Mutating a nanobody against the insulin receptor-related protein

The target was a fibronectin type-III domain of the human insulin receptor-related protein: QTRTLRFVSNVTEADRILLRWERYEPLEARDLLSFIVYYKESPFQNATEHVGPDACGTQSWNLLDVELPLSRTQEPGVTLASLKPWTQYAVFVRAITLTTEEDSPHQGAQSPIVYLRTLPA

The starting binder was this nanobody: EVQLVESGGGVVQPGRSLRLSCAASGFKIKRYYIHWVRQAPGKGLEWIGNINFLGLLKYNPSLKSLVTISRDDSTNTLYLQMNSLRAEDTAIYYCARSRGSRTEFDYWGKGTLVTVSS

The predicted pose of the binder on its target:
């Protein structure tokens, strides 16, 4: 039912990461409301999709609410700014949808976690 | 029936603080974007900020240091805290709902008037 989103571009710089991902059309009876990008420093490739701190010392995810593109044909994207240079970040994105039948969290397709390292200063 | 009702406006002296409320009925505010917007006399609409369904806040950069938005899901009420009010903050303040991050507002209230005067 839920499709996987894929990043189509991820360009790293010293203090930012420029992301774009594929356009998403929700399955029947759902409206697309937003995308939420999750990112955090992750020195090892061991991040999980759980949104919150855990006892293993992993940093909590930062969340960024990304506005839908002005054109429905435009690929969505965002720039993660003010990042540390030469630092690995774990990143994923969720599409957020709404149905009139659900009272639970608004979740749709999501990407796998990708690991991206900013350039040196 | 979907309704948004603003309250807490009135006449206030410069330098004071004021908290506005927006009581929602007919829907759960935690499922939508809920916004504060204001309109000064003779001016266009000015977006103040919003809160989304995850509790993430966005603010108009020019107002960010002056306002705080919060939400109480148990009372289905949105709040706007305004500090260090000035005469230029005189306006009708509205709350409004949108379904998506760039969707036009589908419901909004009648507004509450805030007048900042000595």

The site combined hydrophobic strand residues of the target (Leu33, Ile36, Leu63, Ile96) with polar Ser34 and acidic Asp65, bordered by loops carrying Leu68, Leu70 and Asp103. The binder's CDR1 reached Asp103 and, through Tyr33, hydrogen-bonded to Ser34 and Asp65. CDR2 lay against the strands, and CDR3 met Leu33 and the Leu68 loop. Numbering is sequential along each chain and follows no antibody scheme. All structures and outcomes here were computed, and binding was never measured.

Round 1 tried N52H in CDR2, where Asn52 hydrogen-bonded to target Asp65. The calculation strongly disfavored it. No reliable pose emerged, but the larger ring may not have fitted where the amide did.

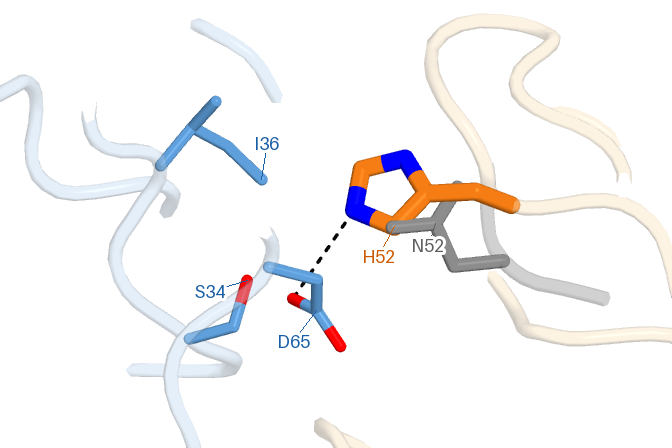
N52H is shown with the old side chain gray, the new one orange, and target Ser34, Ile36 and Asp65 blue. These views use one predicted model apiece and draw its polar contacts as dashes; the text goes by what most predictions agree on, which may be fewer bonds.

Round 2 combined R31Y, F53W and L54V. Arg31 had bonded to the backbone of target Thr99 and Glu102, Phe53 had rested on target Leu33 and Ile96, and Leu54 on Ile36. The set was predicted to impair binding severely. The binder could not be placed with confidence, and no single mutation could be blamed.

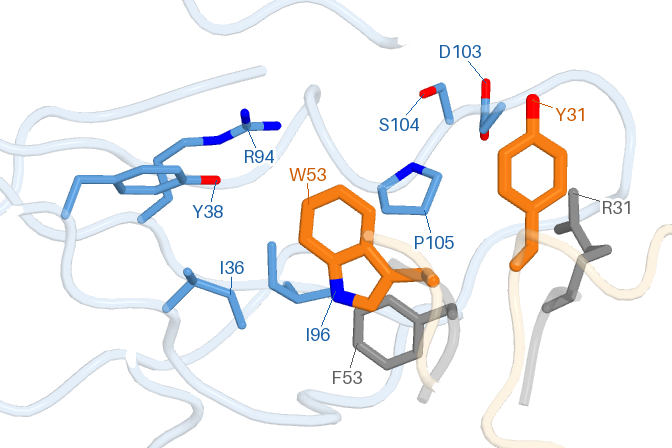
F53W and R31Y appear with target Ile36, Ile96, Asp103 and Pro105.

Round 3 made R31N alone, replacing the arginine that reached the backbone of target Thr99 and Glu102. This was predicted to improve binding, and the mutant became the parent sequence, the base for further mutations. Asn31 hydrogen-bonded to the backbone of target Asp103 and lay against Asp103 and Ser104, suggesting that a short amide suited this loop.

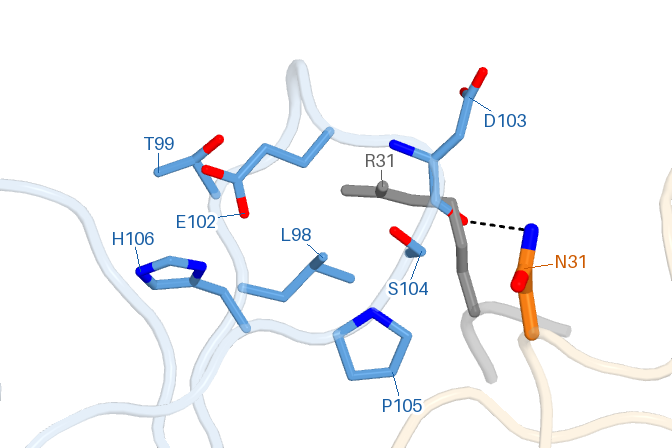
R31N is shown beside target Thr99, Glu102, Asp103 and Ser104.

In round 4, F53L replaced a ring that now sat on target Ile96 and Pro105. The result was inferior by the score. Leu53 touched target Leu33 and Pro105 but missed Ile96, and binder Asn31 lost its loop contacts. The broader ring probably filled this hydrophobic patch better.

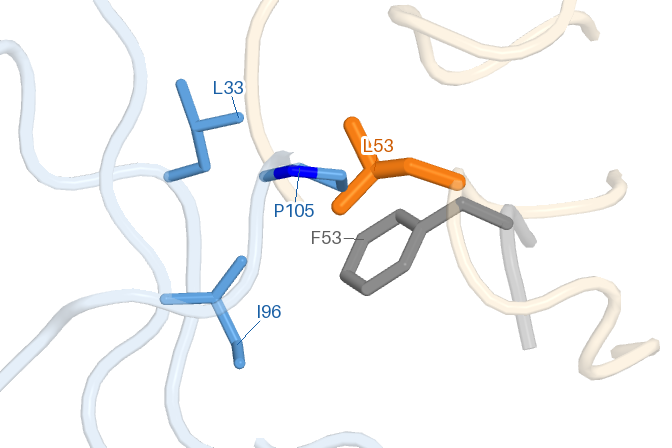
F53L is shown among target Leu33, Ile96 and Pro105.

Round 5 tested K58R, where Lys58 lay against target Asp65 and bonded to its backbone. The calculation probably disfavored it, and the parent sequence stayed. Arg58 formed a salt bridge with target Glu67 instead; elsewhere in the binder, Asn31 gained a hydrogen bond and Ser101 lost one. The new charge pair may not have repaid leaving Asp65.

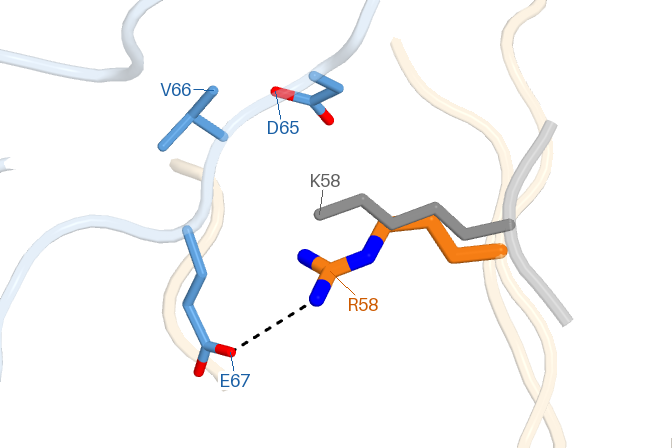
K58R appears beside target Asp65, Val66 and Glu67.

Round 6 brought N31W, N52R and R102I together. Asn31 had held target Asp103 and Ser104, Asn52 had bonded to target Asp65, and Arg102 had touched target Leu68 and the Pro69 backbone. Predicted binding diminished sharply, with no trustworthy pose. Both designs that replaced Asn52 had now fared badly, although its share here could not be separated.

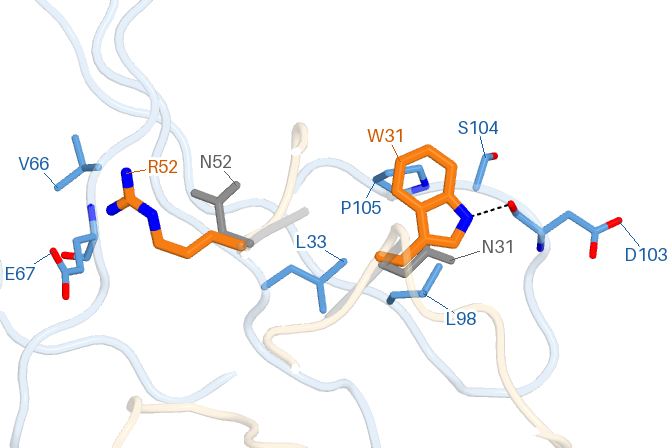
N31W and N52R appear with target Leu33, Glu67 and Asp103, with the old binder overlaid on the new pose.

Round 7 used K58N to shorten the lysine that contacted target Asp65. The mutation was predicted to impair binding. Asn58 only grazed Asp65, and binder Asn31 and Arg102 lost some packing. Since arginine had also lost the backbone bond, lysine's particular reach seemed to matter.

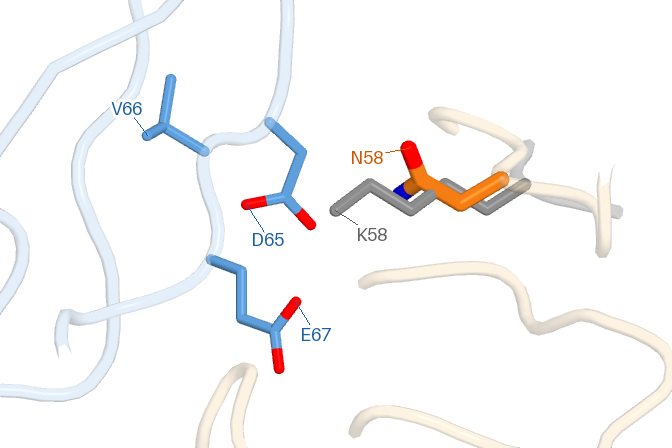
K58N is shown with target Asp65, Val66 and Glu67.

Round 8 combined L56V, G100I and S101N. Leu56 had rested on target Leu63, Gly100 had brushed target Leu33, and Ser101 had bonded to that leucine's backbone. The calculation was essentially indifferent, so the parent sequence was kept. Val56 still met Leu63, Ile100 covered target Leu33 and Leu68, and Asn101 added bonds to target Asp65 and Val66. Binder Asn31 and Lys58 lost their bonds to the target backbone, perhaps cancelling the gains.

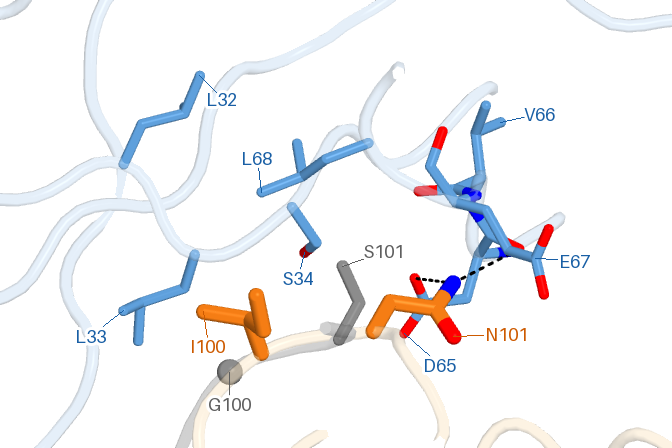
S101N and G100I appear with target Leu33, Asp65, Val66 and Leu68.

Round 9 made L56I, S101Y and R102F, at residues that respectively contacted target Leu63, the Leu33 backbone, and Leu68 with Pro69. The design was far inferior by the score, and its placement was too uncertain to interpret. One possibility was that tyrosine crowded a space that had accepted serine and asparagine.

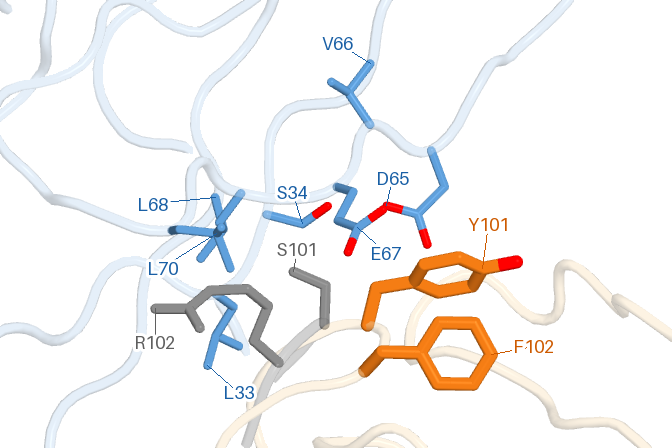
S101Y and R102F are shown with target Leu33, Asp65, Leu68 and Leu70.

Round 10 introduced I34M, G100L and E104Y. Binder Ile34 and Glu104 had no persistent target contact, and Gly100 scarcely reached target Leu33. The trio was predicted to boost binding and was carried forward. Leu100 settled against Leu33, while Met34 and Tyr104 made no lasting contact. Binder Tyr32 and Arg99 engaged target Asp103, though Ser101 lost its bonds to Leu33. Added hydrophobic contact may have helped, but so might indirect effects of the other two mutations.

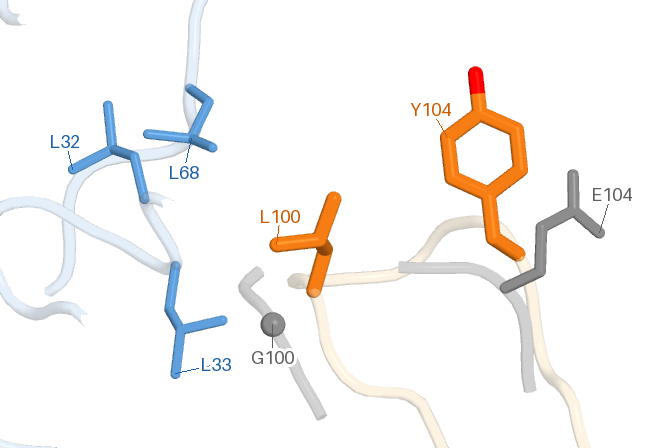
G100L and E104Y appear with target Leu32, Leu33 and Leu68.

In round 11, L100T changed the leucine lying on target Leu33. The calculation slightly favored it, and it entered the parent sequence. Thr100 touched both Leu33 and Leu68 of the target. Binder Ser101 regained its backbone-to-backbone bond with Leu33 and also reached target Ser34 and Val66, so the smaller residue plausibly let CDR3 sit closer.

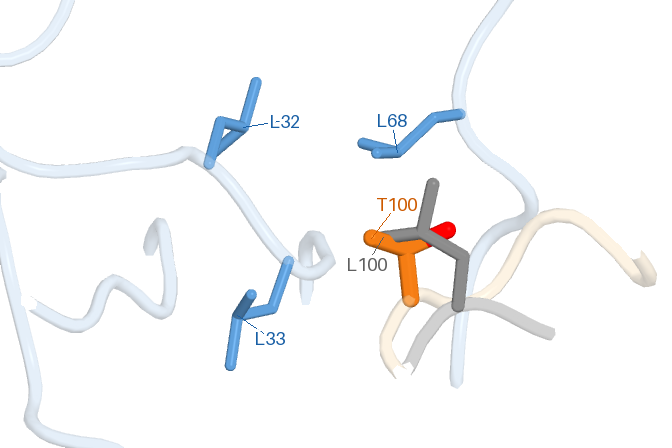
L100T is shown beside target Leu32, Leu33 and Leu68.

Round 12 tried T100I on the threonine spanning target Leu33 and Leu68. This was predicted to diminish binding. Ile100 kept only Leu33, and binder Ser101 gave up the contacts it had just gained, although Arg102 found a salt bridge with target Glu67. In this parent sequence, extra bulk apparently displaced the neighboring serine.

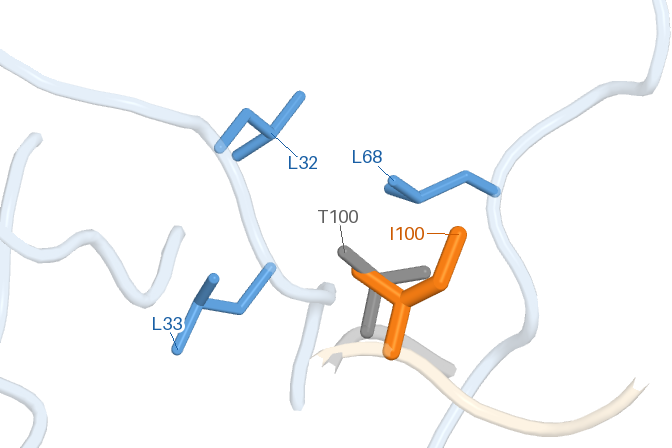
T100I appears next to target Leu32, Leu33 and Leu68.

Round 13 isolated R102F, where Arg102 lay along target Leu68 and Leu70. The calculation disfavored it. Phe102 touched the same leucines, but binder Ser101 lost its backbone pairing with target Leu33 and its contact with Ser34. A rigid ring may have accommodated that pairing less easily than a flexible chain.

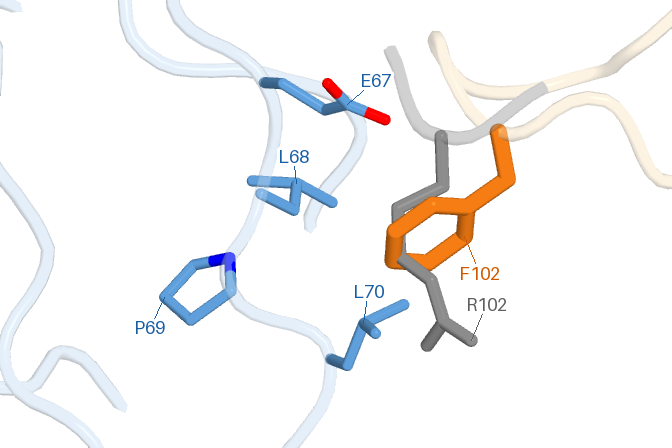
R102F is shown along target Glu67, Leu68, Pro69 and Leu70.

Round 14 made L54Y at the leucine resting on target Ile36. Predicted binding was about unchanged, and the mutation was not kept. Tyr54 reached target Ile96 as well as Ile36, while binder Asn31 lost contact with target Ser104. There seemed to be room for a ring, but little benefit.

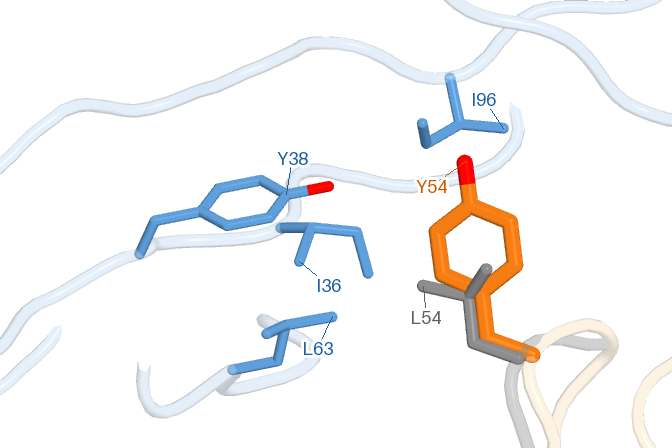
L54Y appears among target Ile36, Tyr38, Leu63 and Ile96.

Round 15 combined K30R, Y32R and T100A. Lys30 had no consistent contact, Tyr32 only skimmed target Asp103, and Thr100 touched target Leu33 and Leu68. The set was inferior by the score. Arg30 still made no regular contact, while binder Arg32 and Arg97 engaged target Glu101, which also came near binder Asp106. Ala100 kept only Leu33. Repulsion between the two acids or the lost packing could have been responsible.

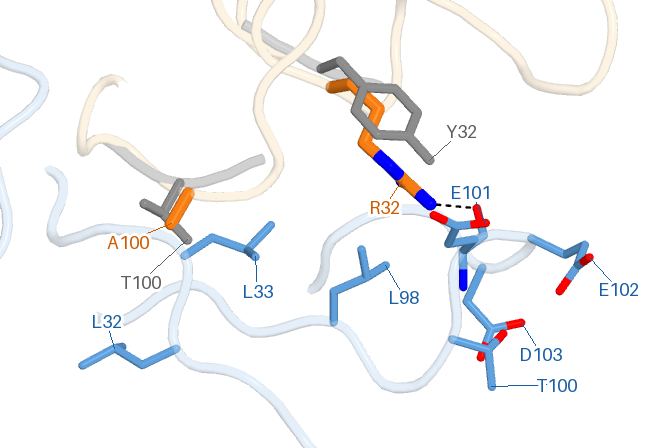
T100A and Y32R are shown with target Leu33, Glu101 and Asp103.

The best design came from round 11 and carried R31N, I34M, G100T and E104Y. It was far superior to the start by the score, with a moderately confident predicted interface. Its sequence was: EVQLVESGGGVVQPGRSLRLSCAASGFKIKNYYMHWVRQAPGKGLEWIGNINFLGLLKYNPSLKSLVTISRDDSTNTLYLQMNSLRAEDTAIYYCARSRTSRTYFDYWGKGTLVTVSS

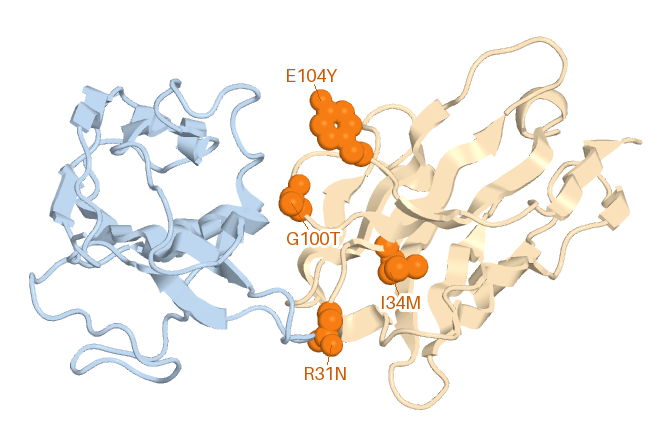
The final complex is shown with the target pale blue, the binder pale orange and the mutated side chains as orange spheres.

Overall, the predictions favored a binder that surrounded target Asp65 with hydrogen bonds from Tyr33, a compact Asn52 and Lys58. They favored hydrophobic cover for the strands from binder Phe53, Leu54 and Leu56, with tyrosine tolerated at 54, and a short amide at 31 against the target's Asp103 loop. In CDR3, they preferred a modest threonine at 100 and a flexible arginine at 102 on the target's leucines, leaving Ser101 to pair with the backbone of target Leu33. Binder Met34 and Tyr104 were never tested separately. The predictions argued against histidine at 52, leucine at 53, arginine or asparagine at 58, isoleucine in place of Thr100, and phenylalanine at 102. New contacts, even salt bridges, often brought no predicted gain when existing bonds to the target backbone were lost.